Target, a bacterial ASCH domain-containing protein: MTGPHALKPFLLAFPGPLRDRLVAAVLSGEKVATTGLLAEYEIEDEELPEPGERWGLIDSDGREVAVVEVTEVRVLPLGEADLRLALDEGEGYLSVAQWREAHERFWHSEEMREALGDPDFLVDDETPVVVERFHVVRD

Starting minibinder, 69 residues: MREKFRKIYDSGLLTIEQMRDLADRFGNKKLQEVAEKMEKNRGDRKKVEELFKEFLKLLLRKIPNYDRD

Computed backbone of the complex, before any changes:
Amino acid sequence: MTGPHALKPFLLAFPGPLRDRLVAAVLSGEKVATTGLLAEYEIEDEELPEPGERWGLIDSDGREVAVVEVTEVRVLPLGEADLRLALDEGEGYLSVAQWREAHERFWHSEEMREALGDPDFLVDDETPVVVERFHVVRD
Amino acid sequence: MREKFRKIYDSGLLTIEQMRDLADRFGNKKLQEVAEKMEKNRGDRKKVEELFKEFLKLLLRKIPNYDRD
Repeated sequence: MTGPHALKPFLLAFPGPLRDRLVAAVLSGEKVATTGLLAEYEIEDEELPEPGERWGLIDSDGREVAVVEVTEVRVLPLGEADLRLALDEGEGYLSVAQWREAHERFWHSEEMREALGDPDFLVDDETPVVVERFHVVRD
Repeated sequence: MREKFRKIYDSGLLTIEQMRDLADRFGNKKLQEVAEKMEKNRGDRKKVEELFKEFLKLLLRKIPNYDRD
């Protein structure tokens, strides 16, 4: 599934306090989902992950601190994101509106627009997103 | 260089060795090429800084929570 030597890295933010909080949320079981744009996979010409695929969770010191296993991968219109997803992101969202605002801030950032090659990029309810669900592998 | 990228660079938390390891674990040719150039140009601080910025731009696409507060 992964390469012959190591698992694909699972990186949450750049190293620092945000990564520390997100890593803690995964380790506690609060964060069991993450959402990205389908367009990001298309730009990289990368395949979506598959259920059963395992990733190595990387902390701010660059160490693998857990293995997570993908349990579900779904492509859906952004407008279909629901409260269950917002809660499962494990980032403190209490509503779809909070979840959406945070993700749109990221997706509408200059960095994301540059990566997509579209300086006016905007998401809407029809924009395809990839929801990846996972859990920490326990002994 | 954006202020966030500068802070990451100055922190020392992402070394050339770590970037090479990440590139290899992702199996990503573009990341691997940039990391190799950083290794080859280790003595040229301006060149390494430019390549570091390029690496971060490429890596951003692999990080779902880049700018959430």

The site centered on a largely hydrophobic target loop containing Pro9, Leu11, Ala13, Phe14 and Pro15. Nearby, the target offered Phe106 on a helix and a scattering of acidic side chains, including Glu44, Glu46, Glu64, Glu91, Glu111 and Glu114. The starting binder met this surface with helices 1, 2 and 4, the loop after helix 1, and a C-terminal tail.

The structures and effects on binding here are all a prediction model's presumably sensible guesses, and none was measured. Each mutant was made from, and compared with, the best design up to that point, which I call the parent.

Asp67Ala was predicted to be harmless, ranking about level with the parent, and was not kept. In the binder's tail, both the aspartate and the alanine only grazed target Phe106, so the carboxylate seemed to have little to do in this pose.

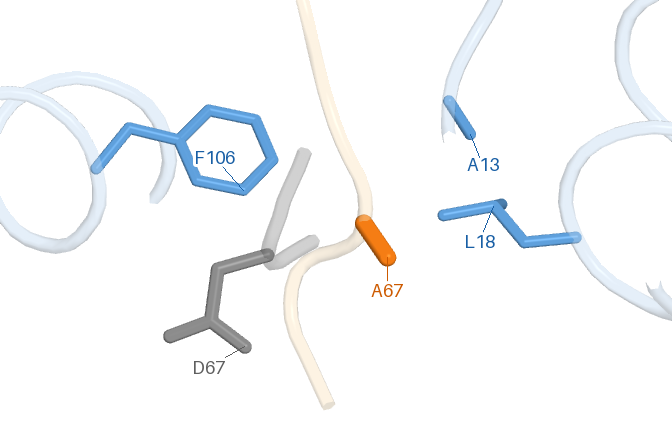
Asp67Ala, with the old side chain in gray, the new one in orange, and target Ala13, Leu18 and Phe106 in blue. In every panel, a dashed line is a polar contact in that particular model; the discussion ignores those that don't recur across predictions.

Tyr66Leu ranked far lower. This tail tyrosine had rested against target Phe14, Phe106 and Glu111, hydrogen bonding to the glutamate, and the mutant could not be placed reliably. Leucine has neither a flat ring nor a hydroxyl, and this arrangement of the tail may have depended on one or both.

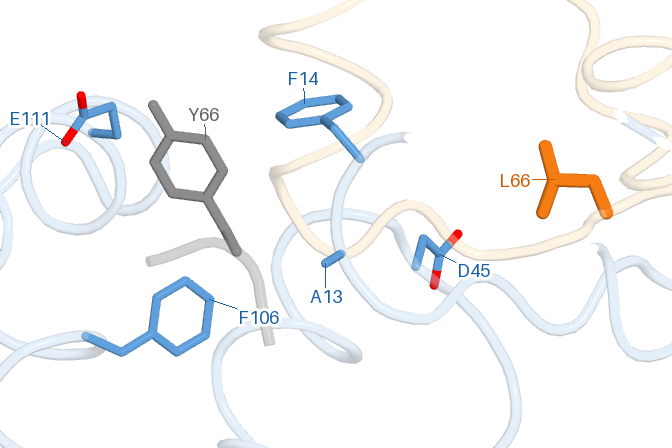
Tyr66Leu laid onto the parent's pose, with target Phe14, Phe106 and Glu111.

With Arg68Phe, predicted affinity was higher, and the mutant became the parent. The tail arginine had formed a salt bridge with target Glu91 but also sat close to the positive charge of target Arg21. Phenylalanine lay against target Glu111 instead, while binder Arg25 picked up target Thr2. Relief from repulsion, together with the new packing, plausibly outweighed the lost bridge.

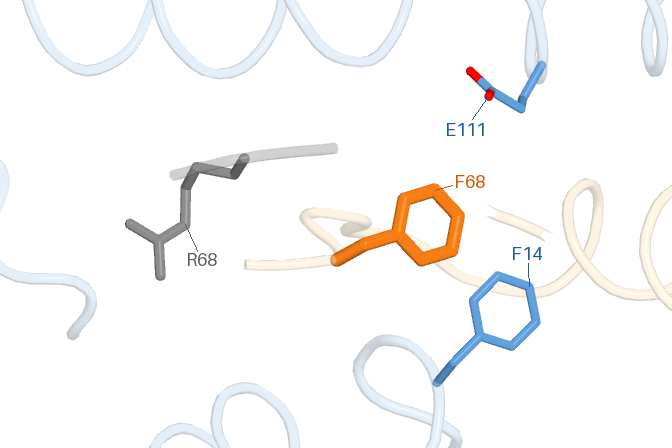
Arg68Phe beside target Phe14 and Glu111, with the old binder laid onto the new pose.

Leu14Gly was expected to hurt badly. The leucine, in the loop after binder helix 1, had leaned on target Pro15, and the glycine version had no dependable pose. Glycine removes the hydrophobic side chain and loosens the backbone, and either effect could have been responsible.

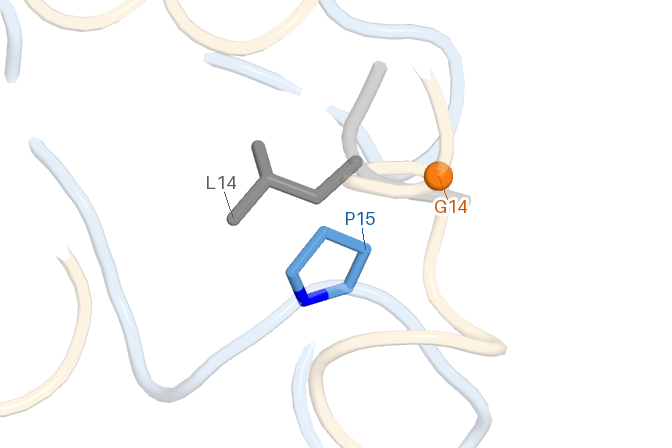
Leu14Gly on the parent's pose, next to target Pro15.

Arg25Phe lowered predicted affinity sharply. From binder helix 2, the arginine had touched target Thr2 and Pro9, hydrogen bonded to the backbone of target Leu7, and paired with target Glu64. A phenyl ring can cover a proline but cannot replace those polar interactions, which may be why the mutant's placement was uncertain.

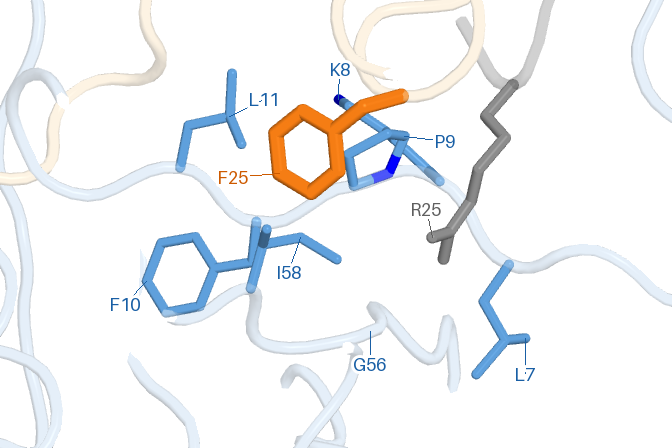
Arg25Phe on the parent's pose, along target Leu7 through Leu11.

Ile63Met ranked far higher and was carried forward. At the start of the tail, isoleucine had contacted target Ala13 and Phe14, and methionine reached target Leu11 as well. Elsewhere, binder Lys4 gained a backbone hydrogen bond with target Glu111 and binder Pro64 met target Phe10, while binder Tyr66 left target Phe14 and Phe106. My reading is that a flexible, unbranched side chain let the tail settle differently against the hydrophobic loop.

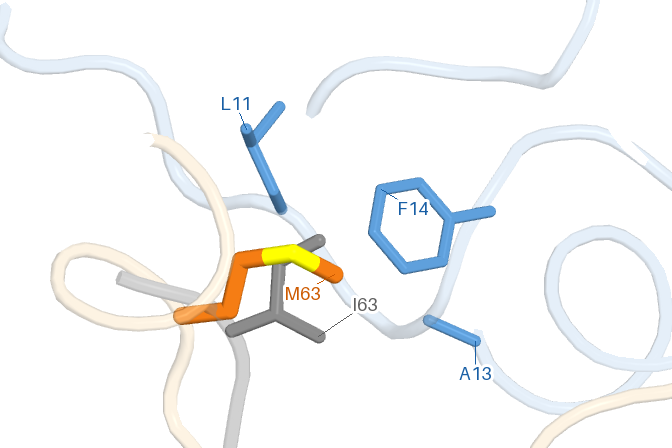
Ile63Met with target Leu11, Ala13 and Phe14.

Asn28Glu and Phe68Ala together were predicted to be very harmful, and no trustworthy pose emerged. Binder Asn28, in a loop, had only brushed target Glu44, whereas binder Phe68 by now lay against target Phe14, Phe106 and Glu111. Losing that aromatic cluster was a likely cost, but so was putting an acid near another acid, and the two were not tested separately.

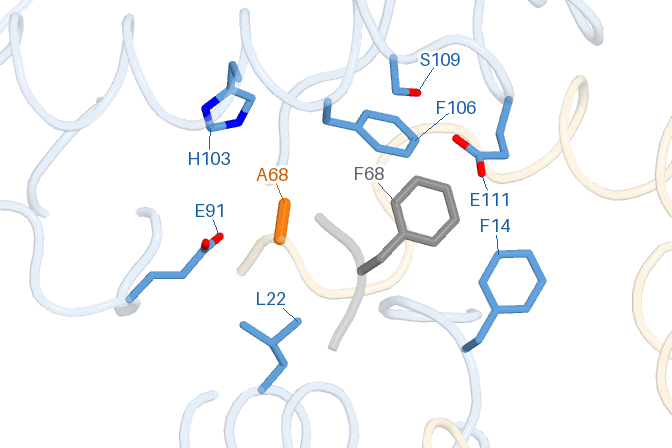
Phe68Ala on the parent's pose, among target residues including Phe14, Phe106 and Glu111.

Met63Leu ranked far below the parent. Like methionine, leucine touched target Leu11, Ala13 and Phe14, so the local contacts did not explain the drop. Several earlier shifts reversed, however: binder Lys4 lost target Glu111, binder Lys62 came off target Glu44, and binder Tyr66 returned to target Phe14. That suggested side chain shape at position 63 influenced how the wider interface was seated.

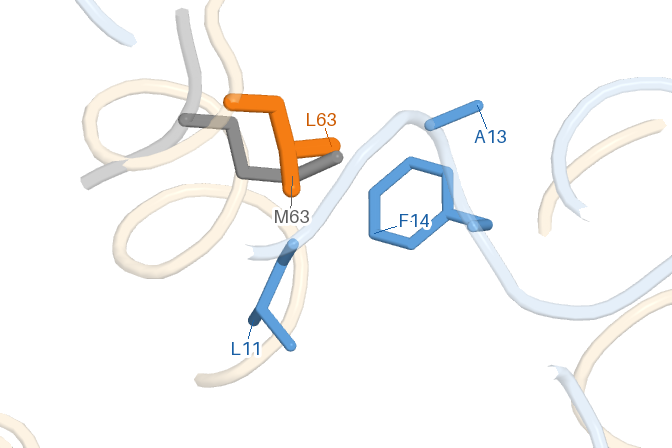
Met63Leu with target Leu11, Ala13 and Phe14.

For Glu3Phe, predicted affinity was much lower. The glutamate, in binder helix 1, had made only glancing contact with target Glu111, yet the mutant had no reliable pose. The contacts gave no explanation for so large an effect.

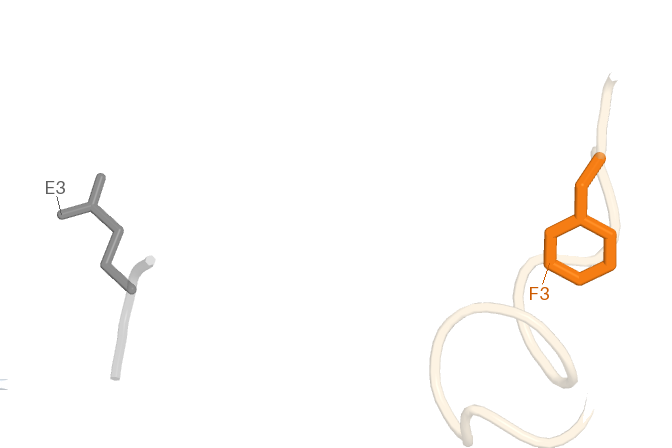
Glu3Phe on the parent's pose, with no target residue near enough to draw.

Leu59Met, Arg61Lys and Lys62Arg, all in helix 4, were jointly expected to hurt a great deal. In the parent, Leu59 had covered target Leu11 and Phe14, Arg61 had bridged to target Glu44 and hydrogen bonded to the backbone of target Ala115, and Lys62 had paired with target Glu46. The mutant's pose was unresolved. Each swap preserved charge or hydrophobicity, so reach and geometry probably mattered at one or more of these positions.

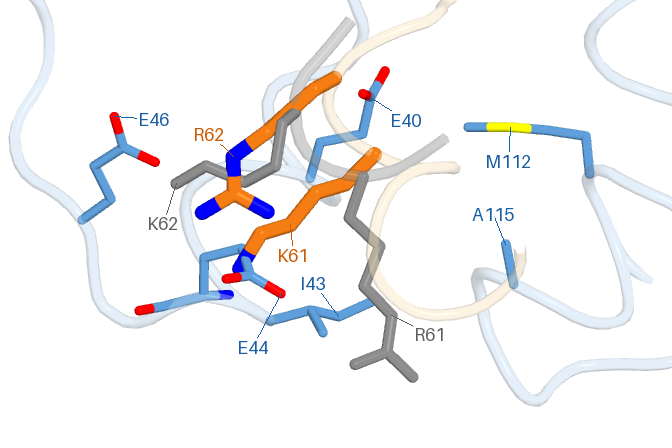
Arg61Lys and Lys62Arg on the parent's pose, near target Ile43, Glu44, Glu46 and Ala115.

The combination of Ile8Trp, Leu59Met and Asp67Met ranked far lower and could not be placed with confidence. Binder Ile8, in helix 1, and Leu59 had both contacted target Phe14, while binder Asp67 had by this stage formed a salt bridge with target Arg105. Tryptophan may have crowded the site. Leu59Met was also suspect, being shared with the previous mutant, but it was never tried alone.

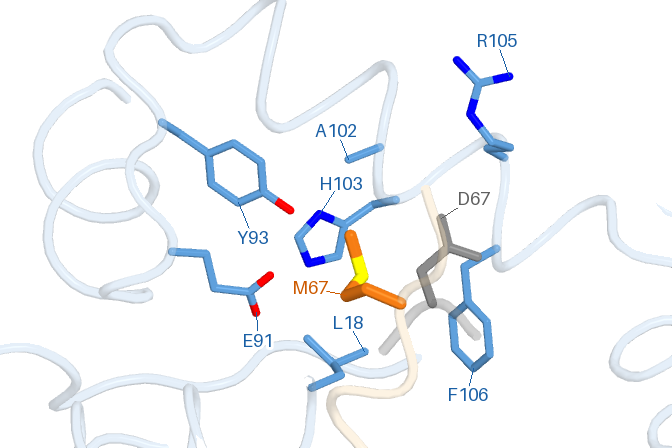
Asp67Met with target residues including Glu91, Tyr93, Arg105 and Phe106.

Arg61Phe was predicted to be harmful. The ring spread over target Glu40, Ile43, Glu44, Met112, Ala115 and Leu116, but gave up arginine's salt bridge to target Glu44 and its hydrogen bond to the target Ala115 backbone. Broader packing was apparently a poor trade for polar bonds on this acidic patch, even with new salt bridges from binder Lys30 and Lys57.

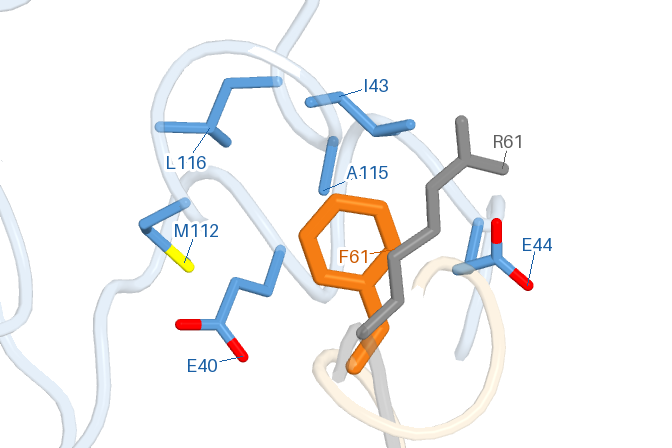
Arg61Phe with target Glu40, Ile43, Glu44, Met112, Ala115 and Leu116.

Asn65Gly gave a lower predicted affinity. The tail asparagine had nestled against target Gly36, Phe106 and Trp107, with hydrogen bonds to target Glu40 and Trp107. Glycine offered only a backbone-to-backbone hydrogen bond with target Thr35. Binder Pro64 and Asp69 lost contacts too, suggesting that the asparagine had helped position its neighbors.

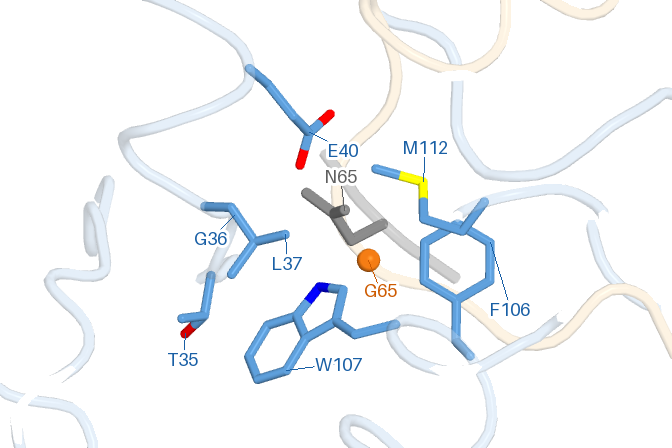
Asn65Gly with target residues including Thr35, Glu40, Phe106 and Trp107.

Arg2Ser with Leu60Ile ranked higher, and both changes entered the parent. Near the binder's N-terminus, serine traded arginine's salt bridges to target Glu110 and Glu114 for a hydrogen bond to target Glu111. In helix 4, isoleucine kept leucine's contacts with target Phe14, Phe106, Glu111 and Met112 but dropped Ala115. Either change could have improved the fit; notably, the pair came out ahead despite losing salt bridges.

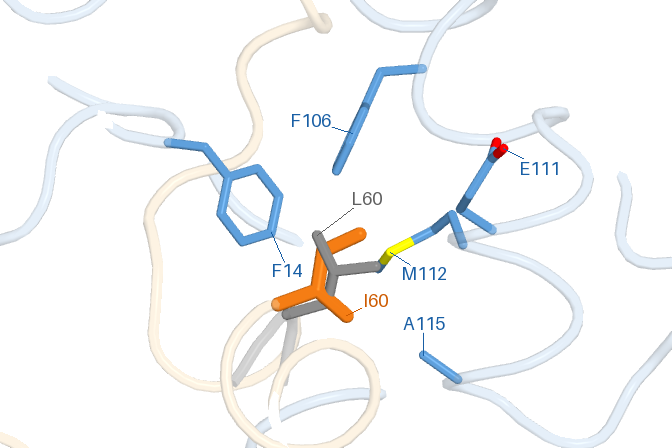
Leu60Ile with target Phe14, Phe106, Glu111, Met112 and Ala115.

Predicted affinity fell steeply with Phe5Ile and Leu13Val. Valine preserved the binder loop's contact with target Pro15, but isoleucine in helix 1 no longer reached target Phe14 as the ring had. Binder Ile60 also lost target Phe14 and Phe106. This pointed to a loosened hydrophobic center, although neither change was isolated.

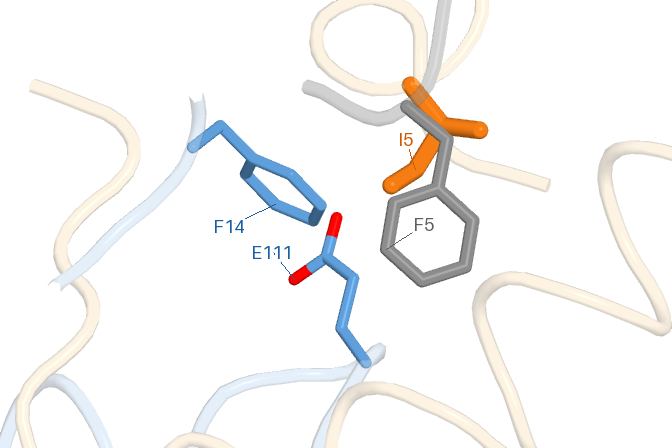
Phe5Ile with target Phe14 and Glu111.

A mutant carrying Lys4Phe, Asp67Ser and Asp69Gln ranked far lower. The new ring in helix 1 added contact with target Phe14, and serine replaced the salt bridge to target Arg105 with hydrogen bonds to target Glu91 and Tyr93. Glutamine lost the terminal aspartate's hold on target Pro17 and Leu18. Removing both tail acids may have weakened the tail's anchoring, but the helix change could also have contributed.

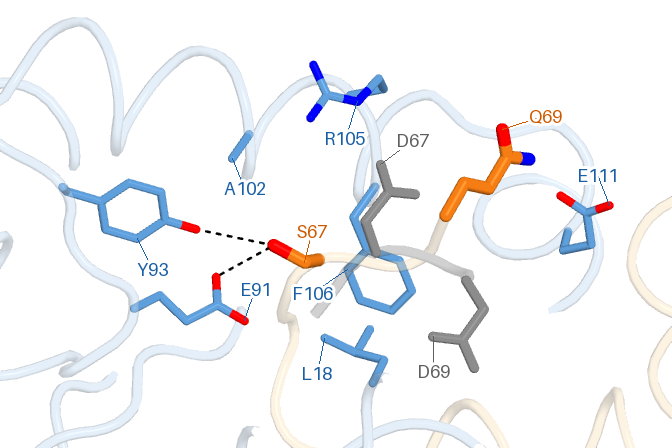
Asp67Ser and Asp69Gln with target residues including Leu18, Glu91, Tyr93 and Arg105.

Tyr66Pro left predicted affinity about unchanged, so the parent stayed. By now the tyrosine lay against target Leu22, Lys31, Thr34 and Glu89, hydrogen bonding to the lysine and glutamate. Proline sat on target Phe106 instead, and new packing from binder Ile60, Arg61 and Lys62 may have offset the losses. The contrast with Tyr66Leu could reflect proline's rigidity or the tail's different arrangement in this parent.

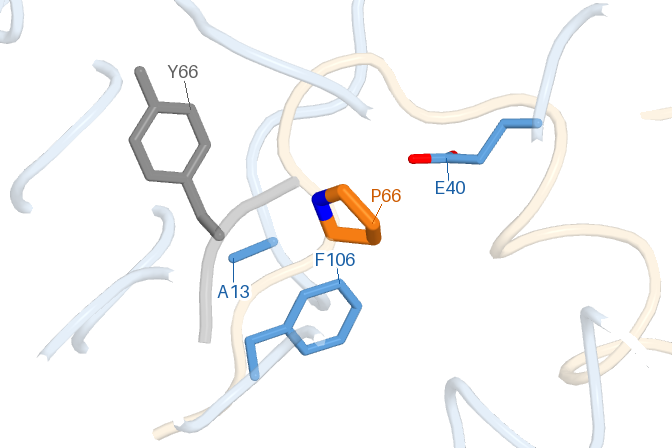
Tyr66Pro near target Ala13, Glu40 and Phe106, with the old binder laid onto the new pose.

Leu59Ile was expected neither to help nor to hurt, and was not adopted. From helix 4, both isomers covered target Leu11 and Phe14, so this spot seemed to tolerate a shifted branch point in a side chain of the same size.

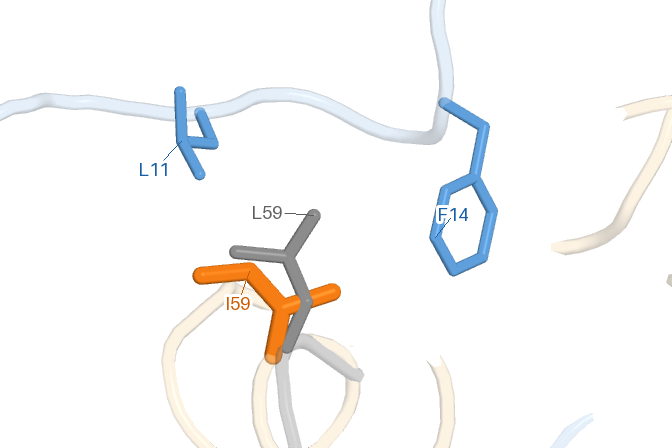
Leu59Ile with target Leu11 and Phe14.

Lys57Leu, Tyr66Pro and Asp67Ala were predicted to be helpful as a set, and were kept. In helix 4, leucine gave up lysine's salt bridge to target Glu114 but still lay against it and reached target Ala115. Proline left the tyrosine's site for target His103 and Phe106, while alanine exchanged the bridge to target Arg105 for contact with target Phe14 and Phe106. Each tail change had been neutral alone, Asp67Ala in an earlier parent, so the gain could have come from Lys57Leu or from the combination.

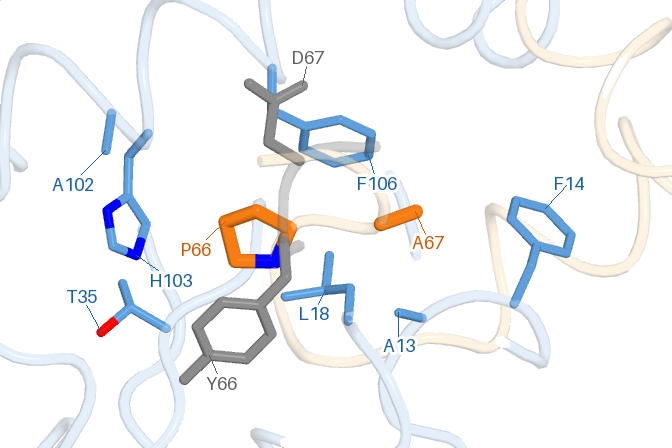
Tyr66Pro and Asp67Ala with target residues including Phe14, His103 and Phe106.

That mutant was the best overall, ranking far higher than the start, with a confidently predicted interface. It carried Arg2Ser, Lys57Leu, Leu60Ile, Ile63Met, Tyr66Pro, Asp67Ala and Arg68Phe.

Final sequence: MSEKFRKIYDSGLLTIEQMRDLADRFGNKKLQEVAEKMEKNRGDRKKVEELFKEFLLLLIRKMPNPAFD

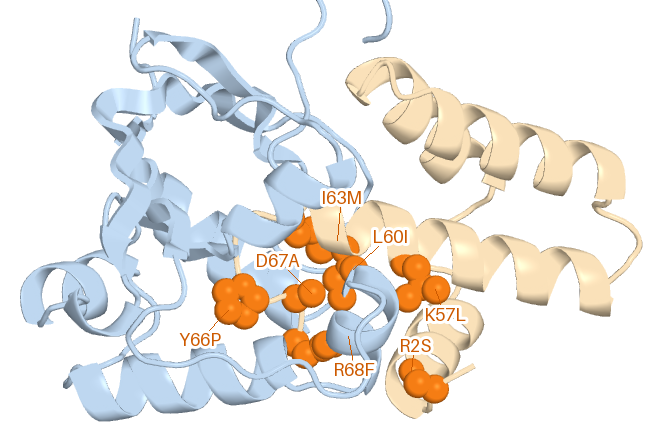
The whole final complex, with the target in pale blue, the binder in pale orange, and side chains that differ from the start as orange spheres.

Against this target, the predictions favored a well-shaped hydrophobic cover over its Leu11, Phe14, Pro15 and Phe106. On the binder, that meant aromatic rings at 5 and 68, aliphatic side chains at 8, 13, 14 and 60, and leucine or isoleucine at 59. The clearest preference was for methionine at 63, far ahead of either branched alternative. In the rest of the tail, asparagine outranked glycine at 65, and compact Pro66 and Ala67 did well alongside Leu57.

Around that center, the predictions favored binder arginines at 25 and 61, which in their parents combined a salt bridge with a hydrogen bond to the target backbone. Salt bridges from binder positions 2, 57 and 67 could be given up in the combinations that were kept. The single changes to avoid were phenylalanine at 3, 25 or 61, glycine at 14 or 65, leucine at 63 and, at least in the starting tail, leucine at 66. Combinations that removed the ring at 5 or 68, put methionine at 59, or paired Lys4Phe with the loss of both tail acids also ranked far lower.